# Side-chain swaps in a minibinder against a glyoxalase

The target was a glyoxalase from the Terrabacteria group: MPLRRREFLAMVDSRPVFDQINLVVRDMRAMVEFYERLGVEIAPTIAPWDRHHRTIAAAEGIDFDLDSTAFATQWNQGWPRGQTGPVLGFRLDSAEAVDATYDDLTSAGYVGQQPPYDGFMGARYAVVADPEGNSVGLMSPRDPALSTIPQPPDDEAN

The starting design was a helical minibinder of 63 residues: MDQELIDLHWKSQQDARFYSSKEELIEAIEEIKDFLENNDLTEQEKRALEYLINALRKKLKKR

Predicted structure:
Amino acid sequence: MPLRRREFLAMVDSRPVFDQINLVVRDMRAMVEFYERLGVEIAPTIAPWDRHHRTIAAAEGIDFDLDSTAFATQWNQGWPRGQTGPVLGFRLDSAEAVDATYDDLTSAGYVGQQPPYDGFMGARYAVVADPEGNSVGLMSPRDPALSTIPQPPDDEAN
Amino acid sequence: MDQELIDLHWKSQQDARFYSSKEELIEAIEEIKDFLENNDLTEQEKRALEYLINALRKKLKKR
């Protein structure tokens, strides 16, 4: 008989680790100006990524990125249109744990935003919403051999 | 050219931020240096690539 999710997590001797914030923003220049004035280091980058993905230097163990709304929809198909705000990222022990956790949470009635898929970062990735509507990312460990290079969002008007 | 730069920048940024072997770090640094020497780049592009070289060198020293 299949193990329950809670029993499965106890068997793999691992808890999800909070290790990532993707802050989805509407006005990248304004957000970069704010954080630079606060005194944090933001890695220099190139066009067109300068409008879509900026990395805030973090001291230890936390990835903190600013992502445009356009880029957010590339990794989260259910990102609420027009919204900004943080996606709280948790690293799980395996790709199987991502799938199992997503299935458990959505079967319990929580809202799924991004069903599990193999993401460009070389990891299994999914997104659920918590009861207050905050996006929660679930990601397996990265495997560089499986990563691909995402294309920046198209800045051409249609 | 733009696509080659965009791809190089993204890959090098991942190497600097996340797991890479010593050999991969050395190769990334050399690829960026070669690109800087052989292409006409804006000041923004030069600054971004030079930042990555520095970040990759720091990571390489810790290994």
């Amino acid at each position: 008989m299949p193990l329950r999710r809670r029993e499965f997590l106890a068997m793999v001797d691992s808890r999800p680790v909070f290790d990532q914030i993707n802050l989805v923003v509407r006005d990248m220049r304004a957000m970069v100006e704010f954080y630079e004035r606060l005194g944090v280091e933001i890695a220099p980058t190139i066009a067109p990524w300068d409008r879509h993905h900026r990395t805030i230097a973090a001291a230890e163990g936390i990835d903190f990125d600013l992502d445009s709304t356009a880029f957010a929809t590339q990794w989260n198909q259910g990102w609420p249109r027009g919204q900004t705000g943080p996606v709280l990222g948790f690293r799980l022990d395996s790709a199987e744990a991502v799938d199992a956790t997503y299935d458990d949470l959505t079967s319990a009635g929580y809202v799924g935003q991004q069903p599990p898929y193999d993401g460009f970062m070389g990891a299994r990735y999914a997104v659920v919403a918590d009861p207050e509507g905050n996006s929660v990312g679930l990601m397996s460990p990265r495997d560089p051999a499986l990563s691909t290079i995402p294309q920046p969002p198209d800045d051409e008007a249609n | 050219m733009d696509q080659e730069l965009i791809d190089l920048h993204w890959k090098s940024q991942q190497d600097a931020r996340f797991y890479s072997s010593k050999e991969e770090l050395i190769e990334a640094i050399e690829e960026i240096k070669d690109f800087l020497e052989n292409n006409d780049l804006t000041e923004q592009e030069k600054r971004a690539l030079e930042y990555l070289i520095n970040a990759l060198r720091k990571k390489l020293k810790k290994r």

The site comprised a target loop and short helix from E41 to D50, strands bearing H53, T55, D63 and D65, and a stretch from R142 to P152. On binder helix 1, W10 sat among target W49, H53, F71, F120, I149 and P150, while R17 formed a salt bridge with target D65. Binder helix 3 lay along the target's E41 to D50 segment.

All structures and binding outcomes here were predictions from computed models, not measurements. Each step was built on and compared with the best design so far, called the reference.

## Step 1: F18Y and Y19Q

The F18Y/Y19Q variant was predicted to bind more tightly than the starting design. Binder F18, on helix 1, had rested against target D63 and R142. Tyrosine kept that packing and hydrogen-bonded to both, as its hydroxyl can both donate and accept. In the adjoining loop, Q19 settled against target P144, which Y19 had only grazed.

Binder R17 gained contact with target D63 but lost its hydrogen bond to T55, and binder Q44 lost one to target D50. Neither swap was tested alone, and the pair became the reference.

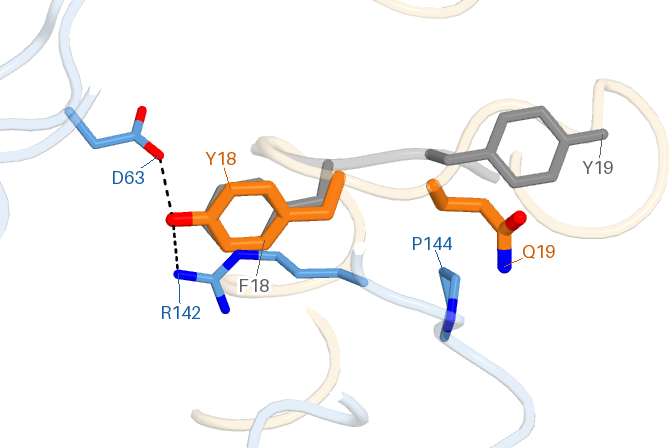
F18Y and Y19Q beside target D63, R142 and P144, with old side chains gray, new ones orange and target residues blue. In every panel, a dashed line is a polar contact in that particular model; the description keeps to bonds found in a majority of the models.

## Step 2: Y18K and R47L

After Y18K and R47L, predicted binding fell sharply. Lysine gave up the tyrosine's packing and hydrogen bonds with target D63 and R142 and lay against P144 instead. A flexible cation was probably a poor substitute for a ring beside arginine. On helix 3, L47 made firmer contact with target P44, but both swaps were dropped.

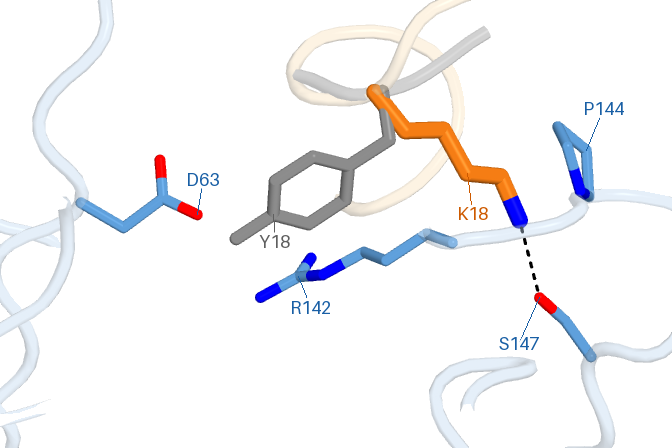
Y18K with target D63, R142, P144 and S147.

## Step 3: E43A and K61A

Carrying E43A and K61A, the modelled complex appeared about as stable as the reference. Neither helix 3 position had steady target contact before or after, which likely made both charges dispensable. The reference stood.

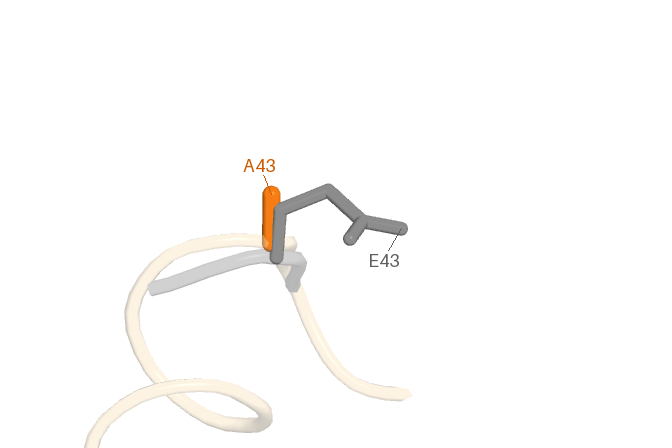
E43A, with no target residue near enough to draw.

## Step 4: Y18H and Y51M

The predicted effect of Y18H and Y51M on binding was strongly detrimental. Histidine kept a hydrogen bond to target D63 but lost the one to R142. On helix 3, Y51 had hydrogen-bonded to target E41 and covered E41, A43 and P44, whereas methionine reached only P44. Either lost tyrosine could have been responsible, and both stayed in the reference.

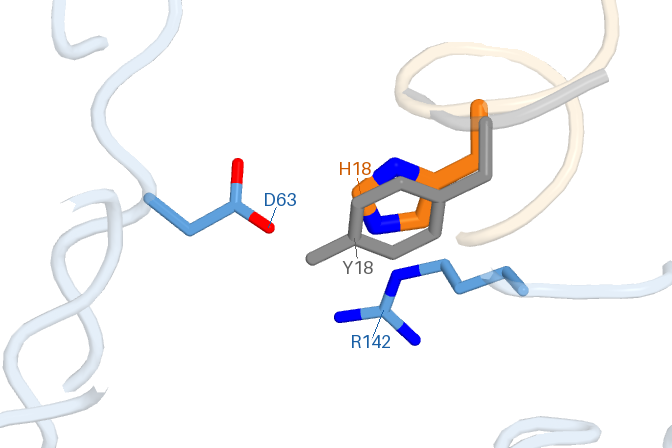
Y18H with target D63 and R142.

## Step 5: I6W and E45V

The I6W/E45V variant had lower predicted affinity than the reference. On helix 1, I6 had touched target P48, and tryptophan reached P152 as well. On helix 3, valine preserved the glutamate's contact with target I46. These contacts did not explain the decline, and the pair was set aside.

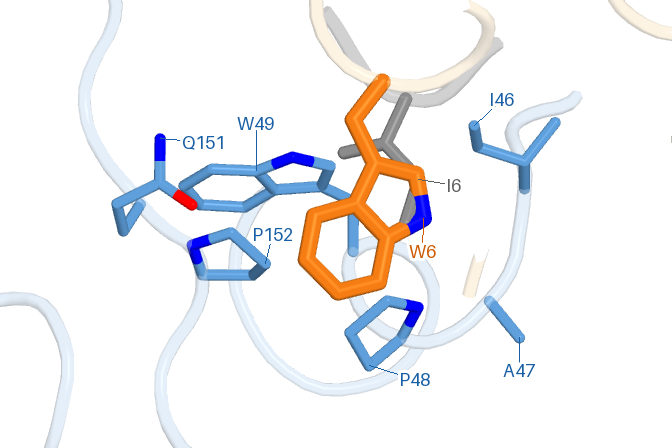
I6W among target I46, P48, W49, Q151 and P152.

## Step 6: Q13Y and E45D

With Q13Y and E45D, engagement with the target was predicted to strengthen. Binder Q13, on helix 1, had simply leaned on target T55. Tyrosine packed against both H53 and T55 and hydrogen-bonded to each, a plausible match between a hydroxyl-bearing ring and a polar strand surface. The shorter D45 still touched target I46 and added a hydrogen bond to the backbone of A47.

Nearby, binder Q44 met target A47 and regained its bond to D50. Binder H9 exchanged packing for a hydrogen bond at target T55's loop neighbour in the site, T45, and binder R17 left target T55. The two swaps, whose contributions were not separated, entered the reference together.

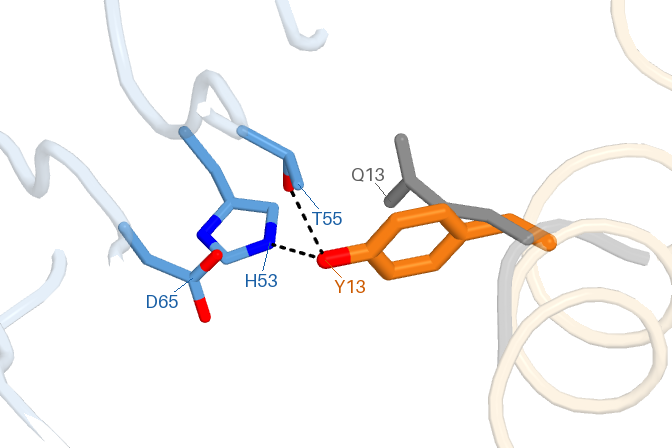
Q13Y with target H53, T55 and D65.

## Step 7: D15V and I53V

The D15V/I53V variant was predicted to bind about as tightly as the reference. These positions, on helices 1 and 3, made no lasting target contact in either form. Binder H9 lost its hydrogen bond to target T45 at no evident cost. Neither swap was kept.

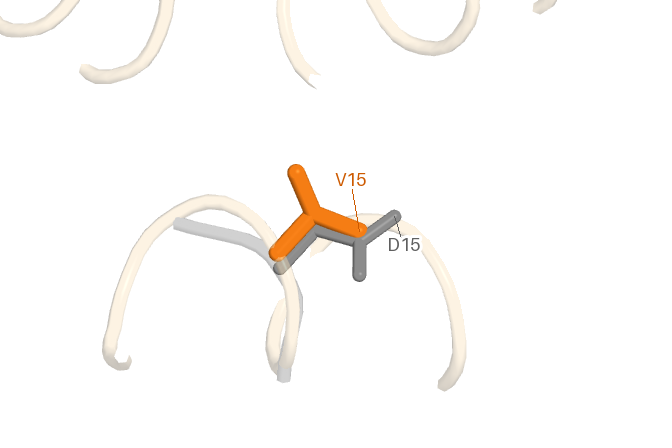
D15V, with no target residue within drawing range.

## Step 8: K11Q and Q14I

After K11Q and Q14I, computed binding was essentially unchanged. On helix 1, Q11 gained a glancing contact with target I149, while I14 lost the glutamine's equally faint one with target R142. Both positions seemed peripheral, and the reference remained.

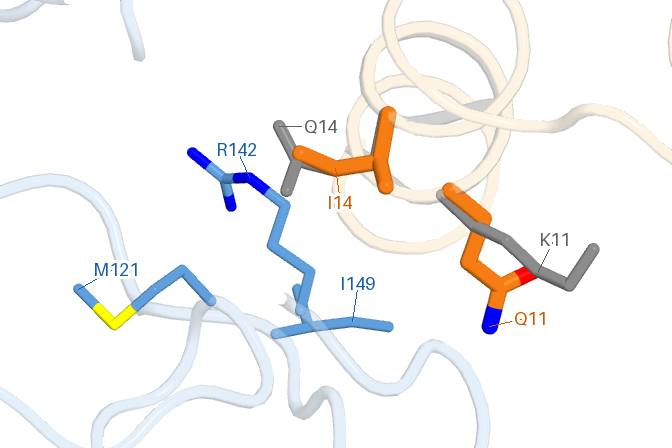
K11Q and Q14I near target M121, R142 and I149.

## Step 9: E4A and R47K

Carrying E4A and R47K, the complex appeared about as stable in the model as the reference. Binder position 4 had no steady partner either way. K47 sat more firmly against target P44 than arginine had, without apparent benefit, and the pair was not adopted.

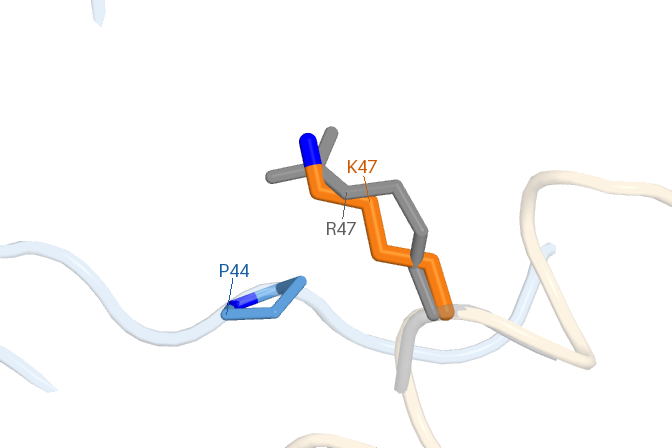
R47K beside target P44.

## Step 10: I6W and H9S

The computed effect of I6W and H9S on binding was severely unfavorable. In this reference, binder I6 touched target P48 and P152. Tryptophan added I46, W49 and Q151, plus a hydrogen bond to the P150 backbone. S9 stayed against target I46 but lost the histidine's bond to T45, and binder Q44 parted from target A47. The bulky indole may have strained the fit despite its extra contacts. Both swaps were discarded.

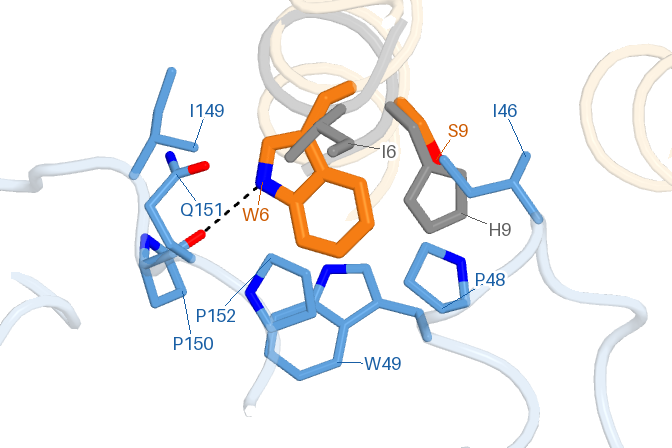
I6W and H9S with target I46, P48, W49 and I149 through P152.

## Step 11: L5V and I6W

Predicted affinity for the L5V/I6W variant was far below that of the reference. Valine retained the leucine's contact with target I46, and W6 spread as in step 10. On helix 3, D45 lost its bond to the target A47 backbone, and A48 lost contact with target I46. Every variant containing I6W had now fared worse, implicating tryptophan without isolating it. The reference was retained.

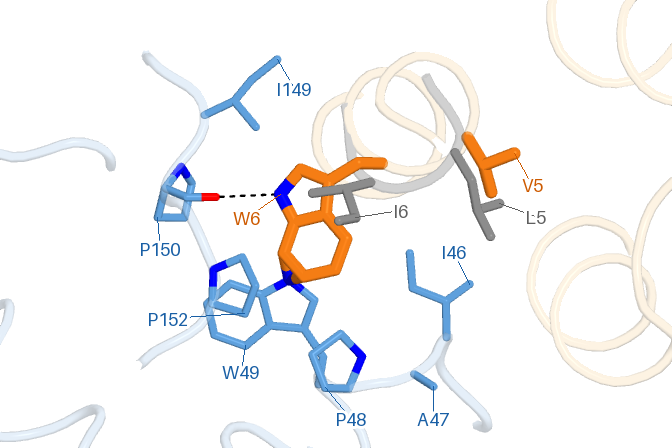
L5V and I6W with target I46 through W49, I149, P150 and P152.

## Step 12: R17A and R47L

With R17A and R47L, modelled engagement faded greatly. Binder R17 had formed salt bridges with target D63 and D65. Alanine held no steady contact, and the binder shifted on the target. L47 lay against target P44, as lysine had done harmlessly in step 9, so leaving the acidic pair without its arginine seemed the likelier cause. Neither swap advanced.

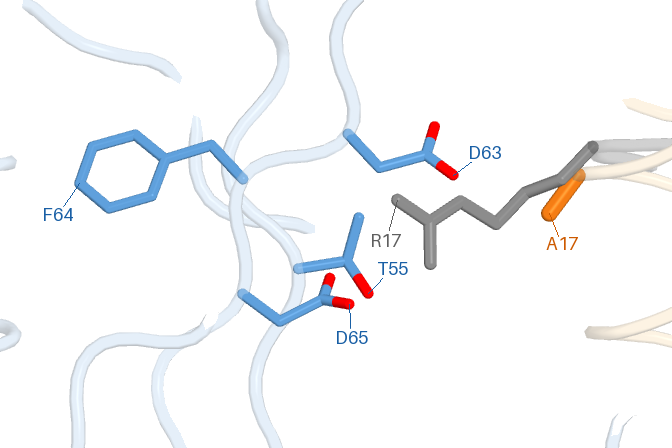
R17A opposite target T55, D63, F64 and D65.

## Step 13: I6M and Q44N

The I6M/Q44N variant was predicted to bind much less tightly than the reference. Methionine kept target P48 and P152 and added I46. On helix 3, Q44 had touched target A47 and hydrogen-bonded to D50 and the T45 backbone. Asparagine, one methylene shorter, only brushed T45 and I46, suggesting insufficient reach. The hydrogen bonds from binder H9 and D45 also disappeared, and the pair was rejected.

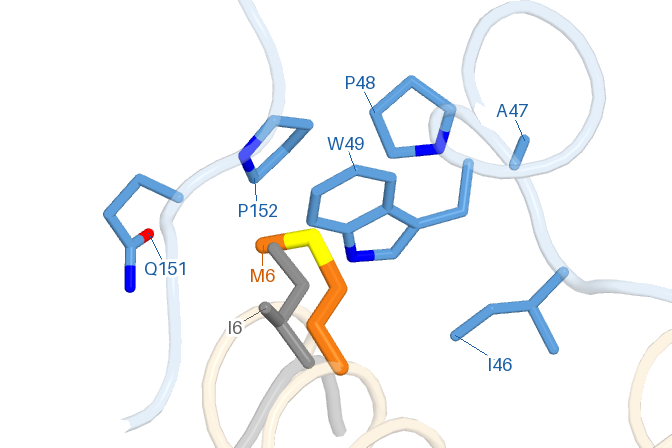
I6M among target I46 through W49, Q151 and P152.

## Step 14: Q3D and Y51L

After Q3D and Y51L, predicted binding was reduced. Near the start of helix 1, Q3 had hydrogen-bonded to target Q151, which the shorter aspartate scarcely reached. Binder Y51, no longer bonded to target E41 in this reference, still covered A43 and P44, but leucine met only P44. Either loss could have mattered, and the reference stood.

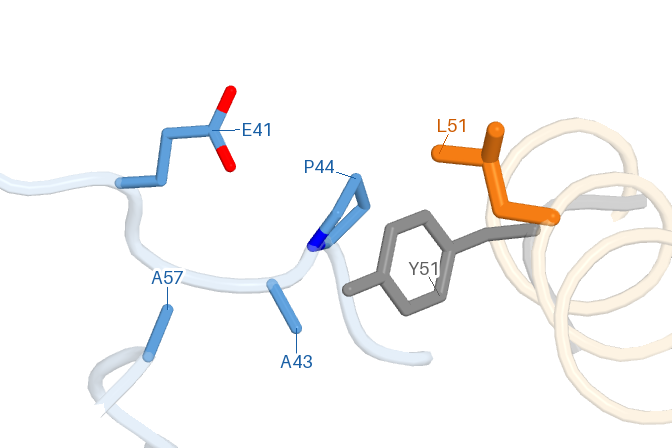
Y51L with target E41, A43, P44 and A57.

## Step 15: D45S and A48I

Carrying D45S and A48I, the modelled complex appeared far less stable than the reference. Serine lost the aspartate's hold on target I46 and the A47 backbone. Isoleucine touched target T45 and I46, as alanine had, while binder Q44 lost its links to target T45, A47 and D50. Added bulk or the missing aspartate may have unseated this part of helix 3. Both swaps were dropped.

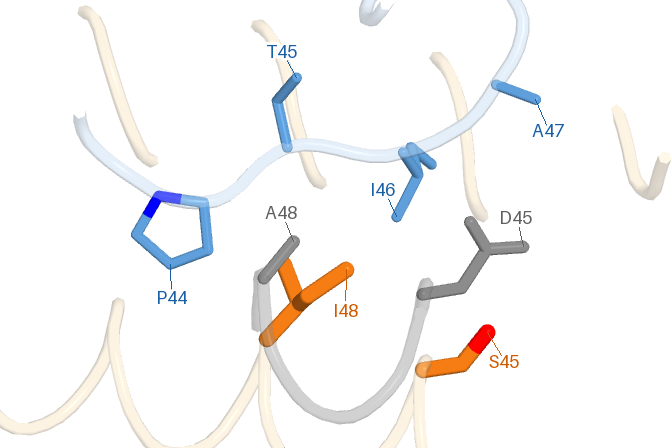
D45S and A48I along target P44, T45, I46 and A47.

## Step 16: L5T and R17Y

The predicted effect of L5T and R17Y on binding was highly detrimental. The variant could not be placed reliably on the target, so its contacts were unknown. Tyrosine lacked the charge that had paired R17 with target D63 and D65, and threonine offered less nonpolar surface than leucine for target I46. Both were plausible liabilities, and neither was kept.

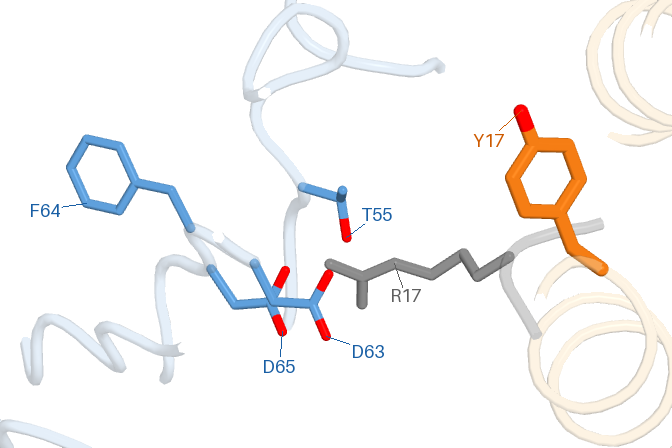
R17Y, with the variant laid onto the earlier design's pose, near target T55, D63, F64 and D65.

## Step 17: H9N and Q19R

The H9N/Q19R variant had a computed affinity similar to the reference. Asparagine remained against target I46 but lacked the histidine's hydrogen bond to T45. In the binder loop, arginine made fuller contact with target P144. The changes were either minor or offsetting, and the reference remained.

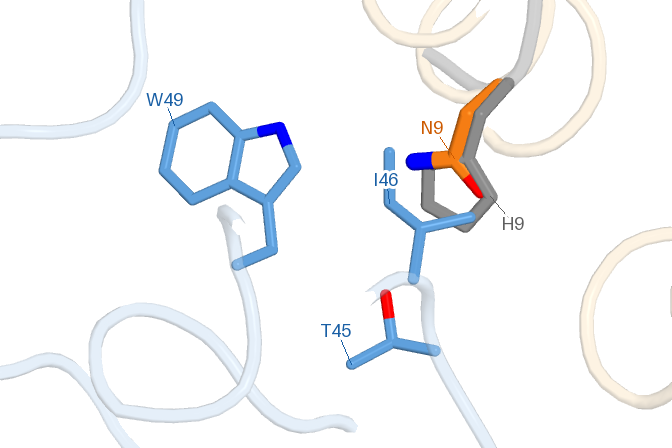
H9N with target T45, I46 and W49.

## Step 18: H9F and E24M

With H9F and E24M, engagement was expected to hold steady. Phenylalanine gave up the hydrogen bond to target T45 but lay against T45, I46 and W49, perhaps an even trade. Position 24, on helix 2, had no steady target contact either way. The swaps were not carried forward.

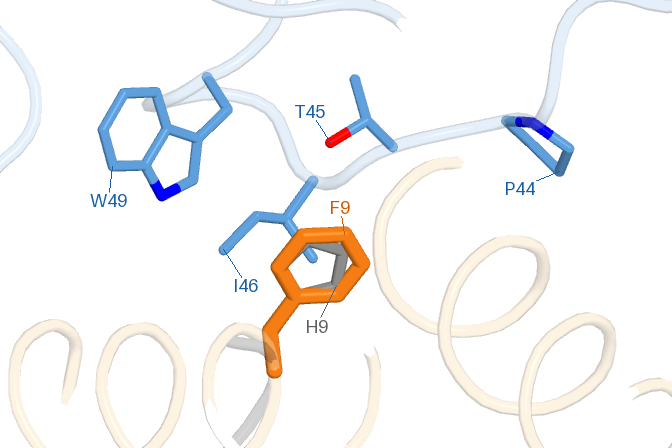
H9F with target P44, T45, I46 and W49.

## Step 19: Q14N and Q44R

The Q14N/Q44R variant was predicted to bind less tightly than the reference. Binder position 14 merely moved its faint contact from target R142 to S147. R44 still touched target A47 but lost the glutamine's hydrogen bonds to D50 and the T45 backbone. With step 13, this suggested that glutamine's geometry mattered more than a charge complementary to D50. The pair was rejected.

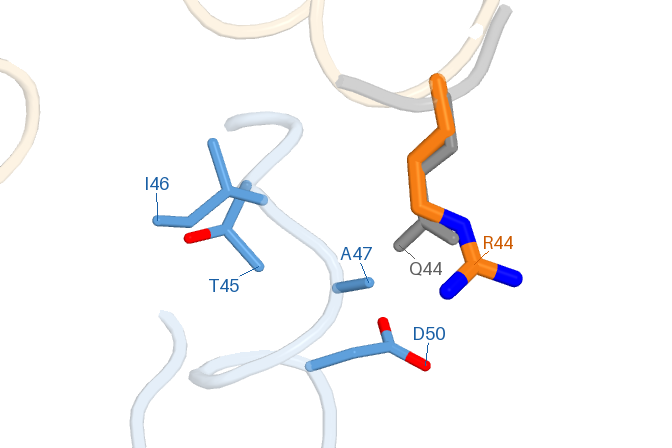
Q44R with target T45, I46, A47 and D50.

## The final design

The best design came from step 6. It carried Q13Y, F18Y, Y19Q and E45D, had a confidently modelled interface and was predicted to bind better than the start.

Its sequence was: MDQELIDLHWKSYQDARYQSSKEELIEAIEEIKDFLENNDLTEQDKRALEYLINALRKKLKKR

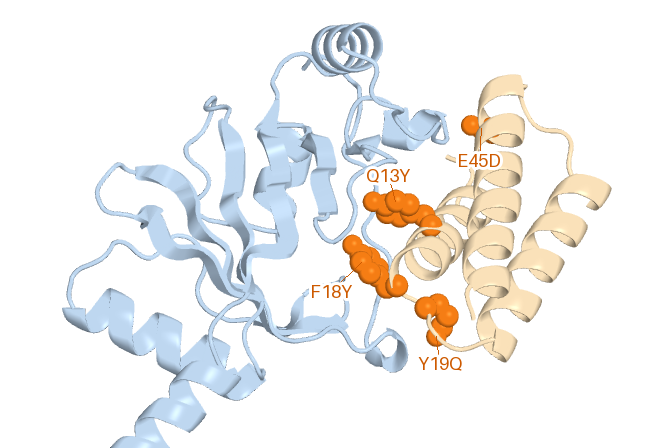
The final complex, with the target pale blue, the binder pale orange and side chains that differ from the start as orange spheres.

## What this target wants from a binder

Along binder helix 1, the predictions favored arginine at 17 for target D63 and D65, with hydrogen-bonding tyrosines at 13 for target H53 and T55 and at 18 for target D63 and R142. Binder W10 occupied a largely hydrophobic patch, although it was never varied. The best design also kept medium-sized aliphatic residues, L5 against target I46 and I6 against target P48 and P152, and a glutamine at 3 that reached target Q151.

Along helix 3, they favored glutamine at 44 for target D50 and the T45 backbone, aspartate at 45 for the target A47 backbone, a small alanine at 48, and tyrosine at 51 over target A43 and P44.

The predictions argued against tryptophan at binder position 6, removing the charge at 17, lysine or histidine at 18, and disturbing 44, 45, 48 or 51. Position 9 accepted asparagine or phenylalanine, and positions with little target contact generally offered no gain. Because every step paired two swaps, these preferences for single residues remained inferences.